# Changing a nanobody against a SnoaL-like domain

The target is a SnoaL-like domain-containing protein from Paraburkholderia.

Target sequence: MNDRQMREVLDAHWRASSAGNLDAEHDIYADGVVCEYPQSGERIVGRSNLQALRGYHPDKPSGFGVRRIQGSGNLWVTEYTIDYKTQTALVVSIMEFADGKVVRETQYFSEPFDAPQWRMQWVEARR

Starting nanobody, numbered sequentially along the chain: QVQLQESGGGLVQAGGSLRLSCAASGNISSTSGRGWYRQAPGKEREFVAAIRHDDEINYADSVKGRFTISRDNAKNTVYLQMNSLKPEDTAVYYCASRLLTYWGQGTQVTVSS

Folding the sequences together gives this model.
Amino acid sequence: MNDRQMREVLDAHWRASSAGNLDAEHDIYADGVVCEYPQSGERIVGRSNLQALRGYHPDKPSGFGVRRIQGSGNLWVTEYTIDYKTQTALVVSIMEFADGKVVRETQYFSEPFDAPQWRMQWVEARR
Amino acid sequence: QVQLQESGGGLVQAGGSLRLSCAASGNISSTSGRGWYRQAPGKEREFVAAIRHDDEINYADSVKGRFTISRDNAKNTVYLQMNSLKPEDTAVYYCASRLLTYWGQGTQVTVSS
Repeated sequence: MNDRQMREVLDAHWRASSAGNLDAEHDIYADGVVCEYPQSGERIVGRSNLQALRGYHPDKPSGFGVRRIQGSGNLWVTEYTIDYKTQTALVVSIMEFADGKVVRETQYFSEPFDAPQWRMQWVEARR
Repeated sequence: QVQLQESGGGLVQAGGSLRLSCAASGNISSTSGRGWYRQAPGKEREFVAAIRHDDEINYADSVKGRFTISRDNAKNTVYLQMNSLKPEDTAVYYCASRLLTYWGQGTQVTVSS
């Protein structure tokens, strides 16, 4: 699969995620996928486990926004937001492919926070 | 360690008021998003109200106009003012924060007829 075709697959995946279509969202994964959450030290093994976990999330998202998709070959990174009732999550997903399916995904989840005063002289607001 | 502590629950007559508090430890930023969920016996946990990092507020339809969420950043505390309480509001009320990774132990609210 070339990079253009891979980008189309990823676009479809994020559309399914945004729509809350769990079946279509999880079509991209190999049956034996491993998803890692480094912040908690958790691993989710298997497509079925991953889908069940995501279906049980206590806060259904109201909005989903892809900022950018970057990568080539079998390594792709997506920056996106998930708009939950309690907060916006800023998320990075790192996807490793084999045979056209995701075999490993690493996800980092962050909340927005106020810019700290101590570095104000070196920064500007993102526009 | 205790991250979120609810207080202010109790027994109240229908039409009455209660104010719940959710105090957070220093591990949770005073501006981190915080929400209230509730669970009645035999029911699934449901969303009640949230105040987000940017002070945007969300309410469940069932509580709009009766409940008010607010925040005191100096005390790292979020409040839920519950007015015009109904028997259907009877539940354990939970505070949650930090993308729902932290949950309090819950406080019981009982609304009698």

The structures and binding changes described here are computed predictions, not measurements.

## CDR1 and CDR2

Trial 1 makes G33N+A50L, and the takeaway is that predicted binding deteriorates sharply. In the starting binder, G33 in CDR1 hydrogen-bonds through its backbone to target E111, and A50 in CDR2 rests against target T86. The variant has no reliable modelled pose. Both changes enlarge a small residue, so crowding is plausible, but neither can be blamed individually.

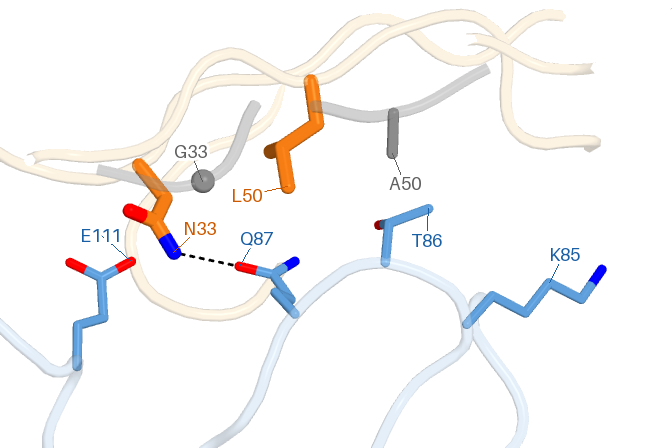
G33N+A50L near target K85, T86, Q87 and E111, with old side chains in gray, new ones in orange and target residues in blue. Here and below, any dashes link polar atoms that lie close in one sampled model; the discussion ignores those that don't recur across predictions.

Trial 2, R52N, is flagged for a large predicted loss of affinity. The binder's R52 forms a salt bridge with target D83, hydrogen-bonds to T88 and the backbone of Y84, and lies against Q87. Asparagine is shorter and uncharged, so it probably cannot replace that network, and the complex can no longer be modelled with confidence. The starting sequence remains the best design so far.

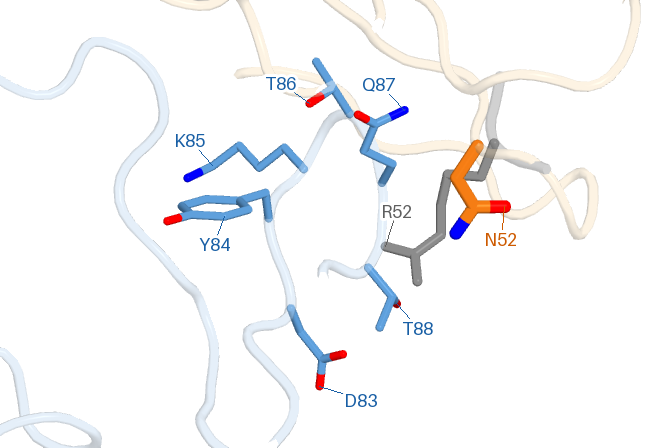
R52N beside the target stretch from D83 to T88.

## CDR3 and the contacts around target D114

Trial 3 makes D54R+R98G, and predicted target engagement improves over the starting design. In CDR2, D54 has no lasting target contact, whereas R54 forms a salt bridge with target D114. In CDR3, R98 only grazes target E111, whereas G98 makes a backbone hydrogen bond to target T86.

Elsewhere in the binder, Y37 gains a hydrogen bond to target D59, L99 extends its packing to target F109 and S110, and S32 loses its bond to target E111. Better charge pairing and a closer CDR3 backbone could both contribute. The two changes are carried forward together.

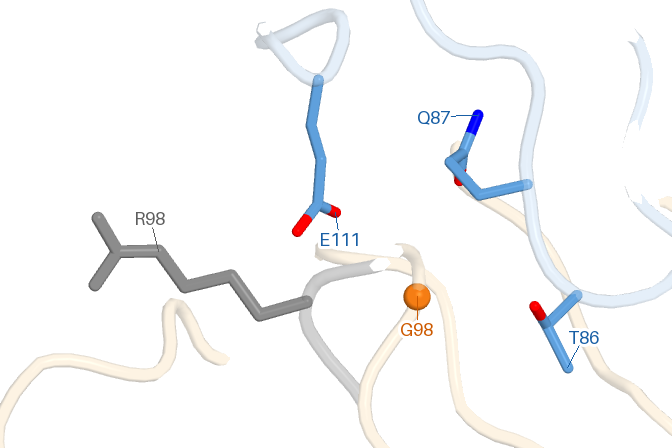
R98G with target T86, Q87 and E111.

Now, when it comes to T31I+H53V in trial 4, predicted binding gets worse than in the best design so far. The binder's T31 only brushes target D114, and isoleucine makes no steady contact. Its H53 lies across target P112, F113 and D114 and hydrogen-bonds to both the backbone and side chain of D114. Valine touches Q87 and P112 but no longer reaches the other two. That reduced coverage is a likely cause, though the paired changes leave it unproven.

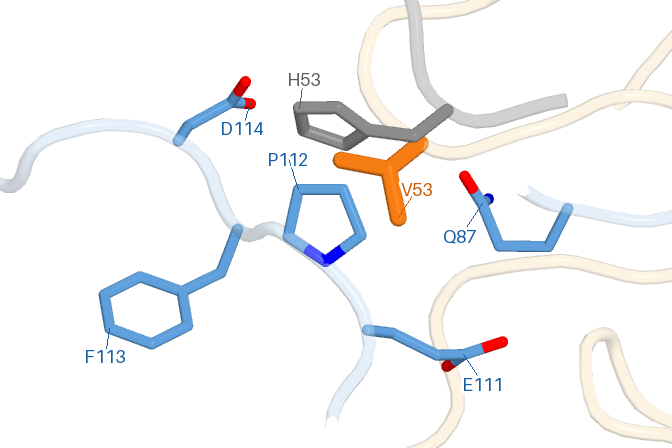
H53V with target Q87 and E111 through D114.

Trial 5, G33T, is a large loss for predicted binding. The binder's G33 sits in light contact with target T86, Q87 and E111, and threonine leaves no dependable pose. This time position 33 changes alone, which suggests that it needs glycine's small size or backbone freedom. G33N could therefore have been enough to spoil trial 1.

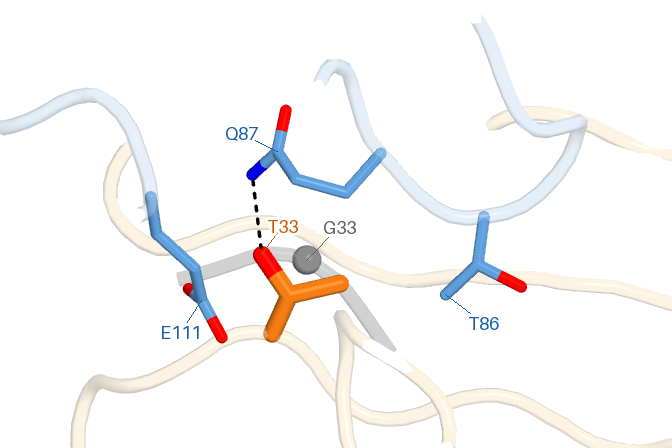
G33T near target T86, Q87 and E111.

If the binder undergoes T31K, as in trial 6, its complex is predicted to form about as readily as that of the best design so far. Lysine turns a glancing contact with target D114 into a salt bridge, but the binder's R54 loses its own bridge to that residue. One positive partner seems simply to replace another, and T31 stays.

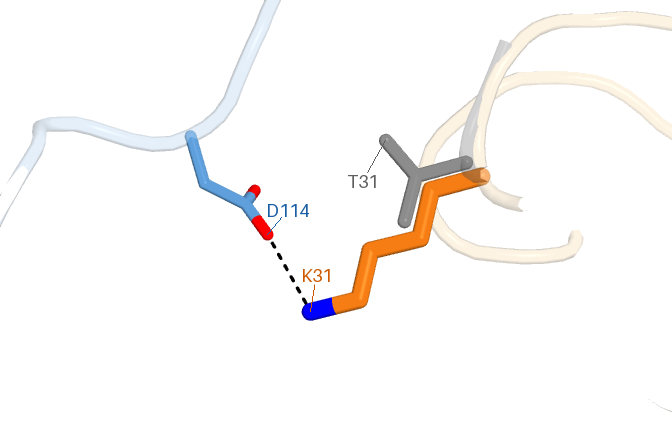
T31K beside target D114.

## The target's 83–89 stretch and its neighbours

Trial 7 makes L99H in CDR3, and the takeaway is that predicted binding deteriorates. Leucine packs against target Q87, A89, F109, S110 and E111. Histidine keeps A89 and E111, adds Y84 and hydrogen-bonds to E111, but gives up the other three. The binder's Y37 and L100 pick up packing near target D59 and H57, while its N58 loses a bond to the backbone of target K85. The new polar contacts apparently do not make up for leucine's nonpolar fit.

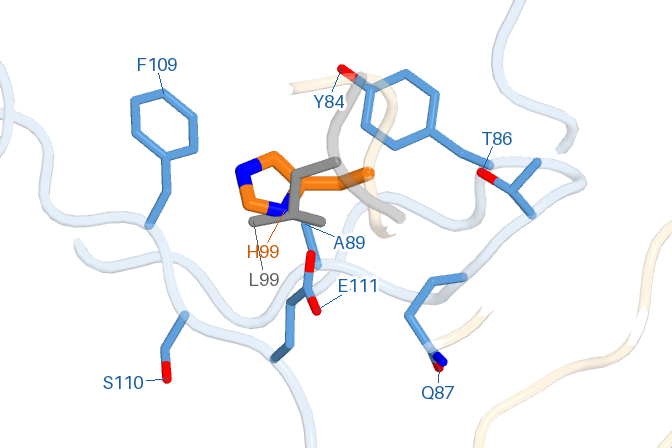
L99H among target Y84, Q87, A89, F109, S110 and E111.

Trial 8, R52Y+H53R, is flagged for a large predicted drop in affinity. It removes the binder's R52 salt bridge to target D83 and the H53 ring from target P112 through D114, and no trustworthy pose emerges. Losing R52 may be sufficient, as trial 2 suggests, so this says little about arginine at position 53.

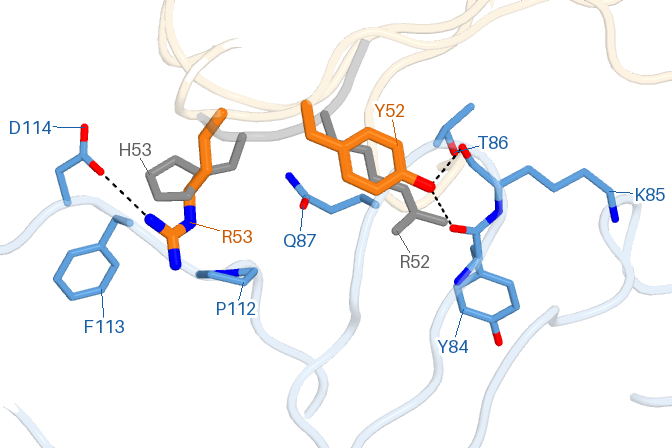
R52Y+H53R with target Y84 through Q87 and P112 through D114.

Trial 9 makes L100H in CDR3, and predicted target engagement is reduced relative to the best design so far. Leucine touches target P58, D59 and T86, while histidine leaves all three for F109. The binder's Y37 loses its contacts with target D59 and T86, and R52 comes away from target Q87. In return, binder S32 regains its bond to target E111 and T101 meets target P58. The ring seems to fit poorly between the target's loops and to unsettle nearby contacts.

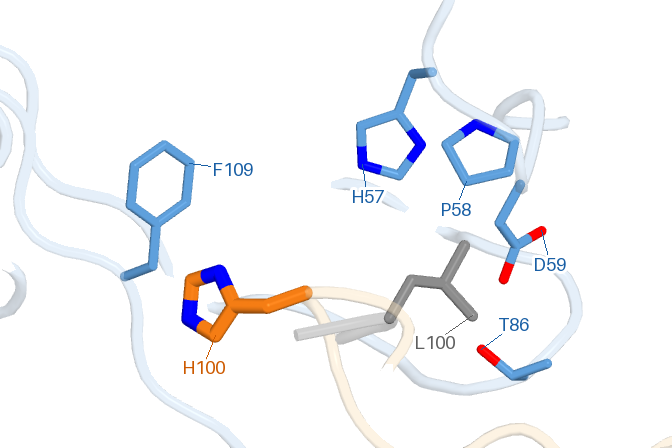
L100H with target H57, P58, D59, T86 and F109.

Now, when it comes to N58Y in trial 10, predicted binding gets worse. This CDR2 asparagine hydrogen-bonds to the backbone of target K85, and tyrosine packs against K85 instead. The binder's Y37 and R52 gain some packing, but its L100 loses target P58 and D59. The larger side chain may shift how the binder sits, so N58 is retained.

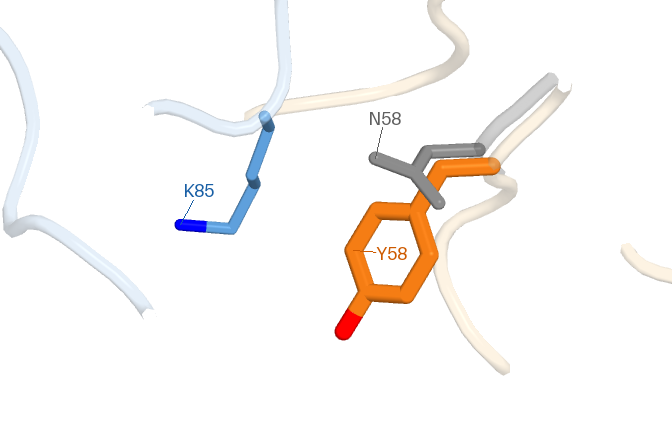
N58Y beside target K85.

Trial 11, S32K in CDR1, is a loss for predicted binding. Serine and lysine both make only light contact with target Q87 and E111, and no salt bridge appears despite the opposite charges. The binder's L99 loses its contact with target S110, but the contacts do not clearly explain the result.

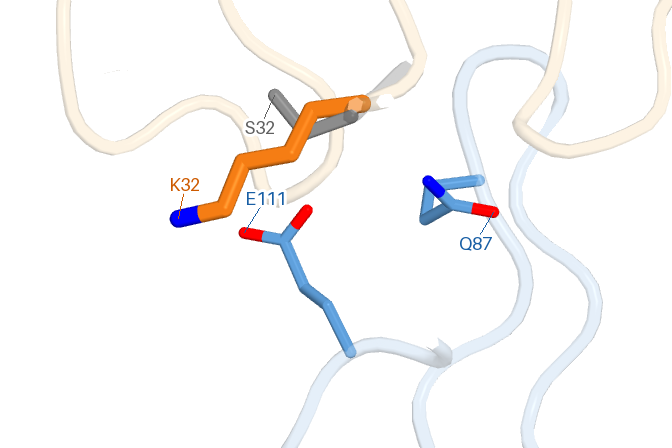
S32K near target Q87 and E111.

If the binder undergoes L99Y, as in trial 12, its complex is predicted to form less readily. Tyrosine retains most of leucine's partners, trades target Q87 for Y84 and hydrogen-bonds to the backbone of F109. The cost appears in CDR2, where R54 loses its salt bridge to target D114, N58 its bond to target K85, and R52 its packing on target Q87. Both rings tried at position 99 seem to disturb the wider interface, and leucine stays.

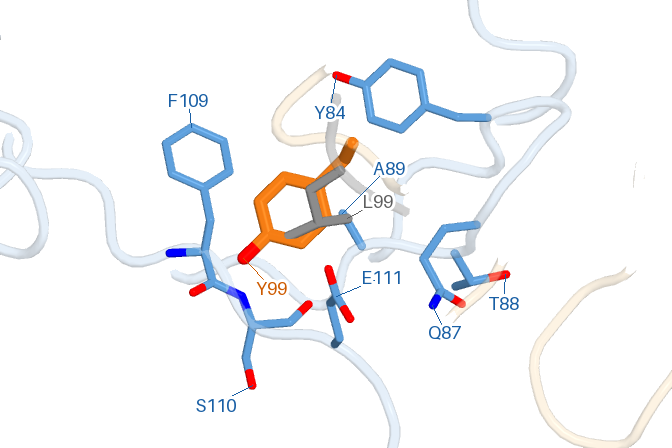
L99Y with target Y84, Q87 through A89 and F109 through E111.

## The CDR3 backbone and target T86

Trial 13 makes G98T, and the takeaway is that predicted binding deteriorates. Threonine packs against and hydrogen-bonds to target E111, but glycine's backbone bond to target T86 disappears. The binder's L99 also loses target Q87 and E111, and its L100 loses target T86. A side chain here probably keeps the loop from settling closely. This supports glycine at 98, without showing how much of trial 3 it accounts for.

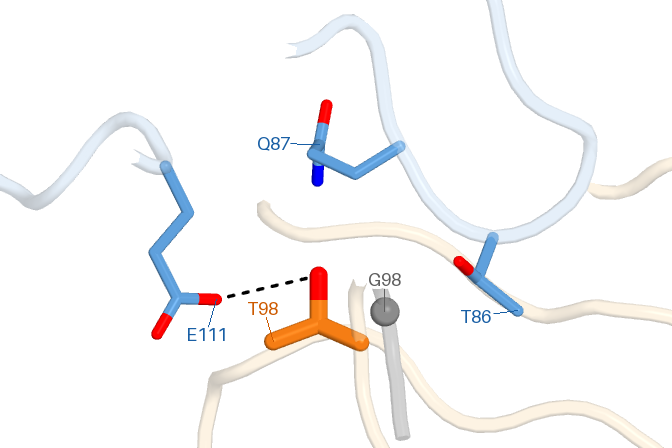
G98T with target T86, Q87 and E111.

Trial 14, L100G, is flagged for a predicted affinity gain over the best design so far. Leucine's packing against target P58, D59 and T86 gives way to backbone hydrogen bonds with D59 and T86. The binder's S97 adds another backbone bond to target T86, L99 reaches target Y84, and Y37 moves its packing from target T86 to K85. Binder A50 loses target T86, and N58 loses its bond to target K85.

Removing the side chain seems to let the CDR3 backbone approach polar partners, which would also fit the poor result with histidine. L100G is carried forward.

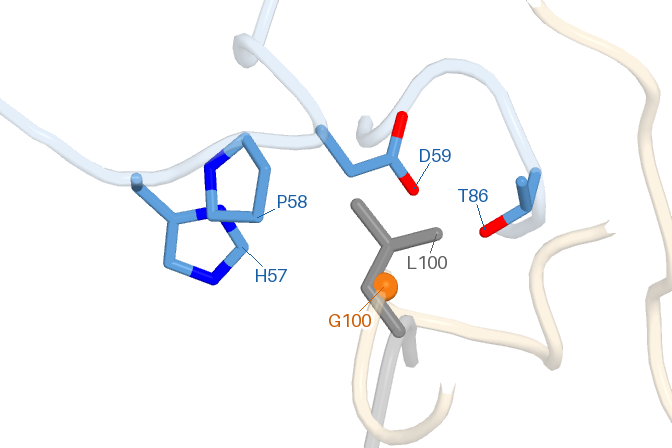
L100G with target H57, P58, D59 and T86.

## Binder position 53 and the target's 112–114 loop

Trial 15 makes H53F, and predicted target engagement improves relative to the best design so far. Histidine at this point packs against target P112 and F113 and has hydrogen bonds with Q87 and D114. Phenylalanine gives up those bonds and lies across P112, F113 and D114, while the binder's S32 regains its bond to target E111. A nonpolar ring plausibly suits the proline and phenylalanine surface better, and it covers residues that valine could not reach. H53F is carried forward.

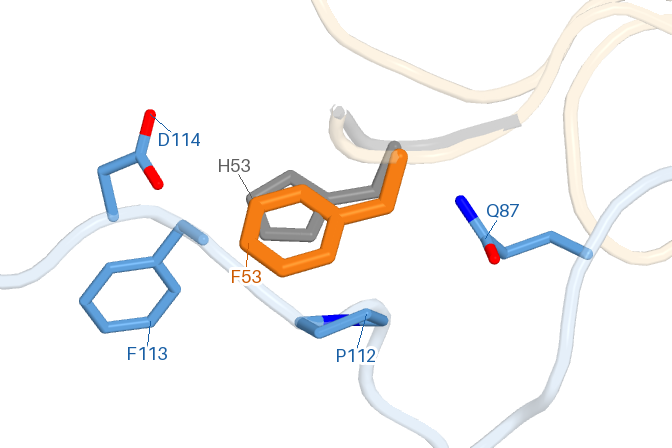
H53F with target Q87, P112, F113 and D114.

Now, when it comes to F53Y in trial 16, predicted binding stays about where it was. Tyrosine keeps the same packing and adds hydrogen bonds to target D114 and the backbone of F113. These may only repay the cost of taking the hydroxyl away from water. The ring appears to be what matters, and F53 stays.

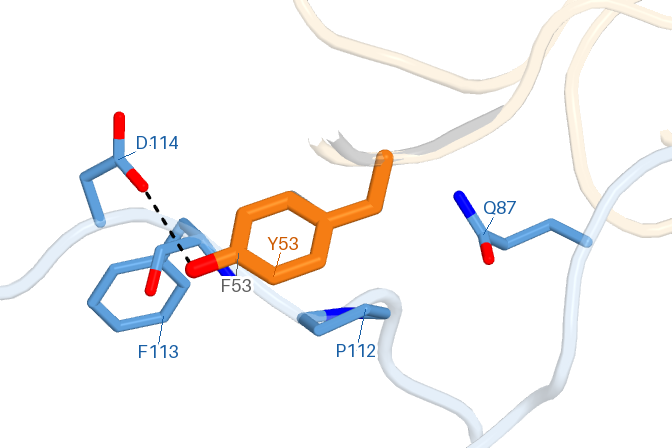
F53Y with target Q87, P112, F113 and D114.

## Around the target's K85–T86 turn

Trial 17, A96T in CDR3, is about neutral for predicted binding. Either residue only brushes target T86. The binder's A50 regains contact with target T86 while G100 loses its backbone bond to it, an apparently even exchange. A96 is retained.

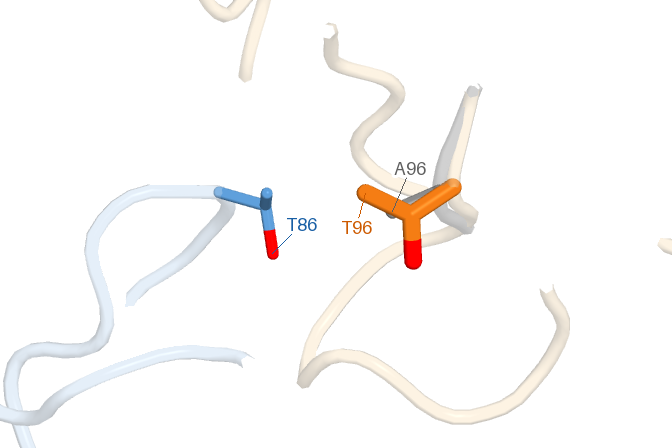
A96T beside target T86.

If the binder undergoes G35R, as in trial 18, its complex is predicted to form far less readily. This CDR1 glycine lightly touches target T86, and arginine yields no reliable pose. A long, charged side chain probably crowds the space that the target's turn occupies.

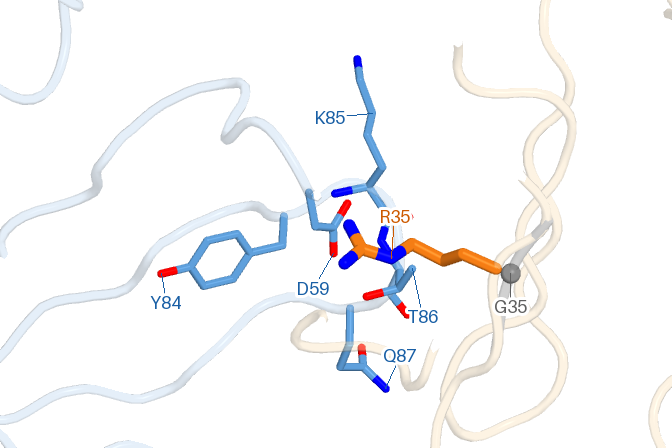
G35R laid onto the earlier design's pose, with target D59 and Y84 through Q87.

Trial 19 makes R52P, and the takeaway is that predicted binding deteriorates sharply. The binder's R52 now bridges to target D83, hydrogen-bonds to the backbones of Y84 and K85, and packs against T86 and Q87. Proline has neither the charge nor the hydrogen-bond donors, and may also distort CDR2. As in the other trials that replace R52, no confident model of the complex results.

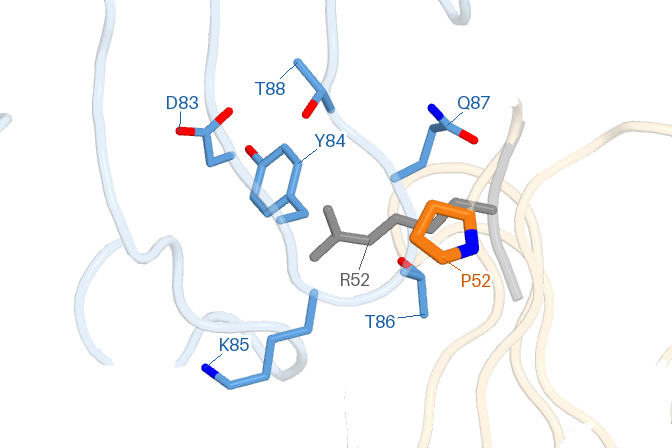
R52P beside the target stretch from D83 to T88.

## The whole interface

The best design overall comes from trial 15 and carries H53F+D54R+R98G+L100G. It is predicted to bind far better than the starting nanobody, with moderate confidence in the modelled interface.

Final sequence: QVQLQESGGGLVQAGGSLRLSCAASGNISSTSGRGWYRQAPGKEREFVAAIRFRDEINYADSVKGRFTISRDNAKNTVYLQMNSLKPEDTAVYYCASGLGTYWGQGTQVTVSS

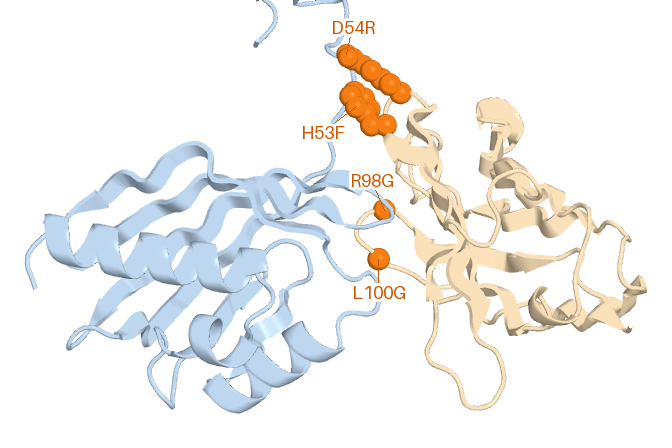
The final complex, with the target in pale blue, the binder in pale orange and the side chains that differ from the start as orange spheres.

The predictions favor a binder that surrounds the target's K85–T86 turn. Arginine at binder position 52 pairs with target D83 and bonds to the neighbouring backbone, and every variant lacking it fares far worse. Glycines at 98 and 100 appear to let the CDR3 backbone meet target T86 and D59. Between them, leucine at 99 is preferred over histidine or tyrosine for packing on target Y84, Q87, A89 and E111.

Against target P112 through D114, the predictions favor phenylalanine or tyrosine at binder position 53. Arginine at 54 supplies a partner for target D114, and a second positive charge at 31 adds nothing evident. Binder S32 and G33 hydrogen-bond to target E111. The framework residues Y37, F47 and W103, none of them varied, complete the contact with target P58, D59 and K85.

The predictions argue against adding side chains at the binder's glycines 33, 35 and 98, and against lysine at 32, tyrosine at 58 or histidine at 100. An extra hydrogen bond or salt bridge brings no predicted gain in these trials when it merely displaces another or disturbs the surrounding fit.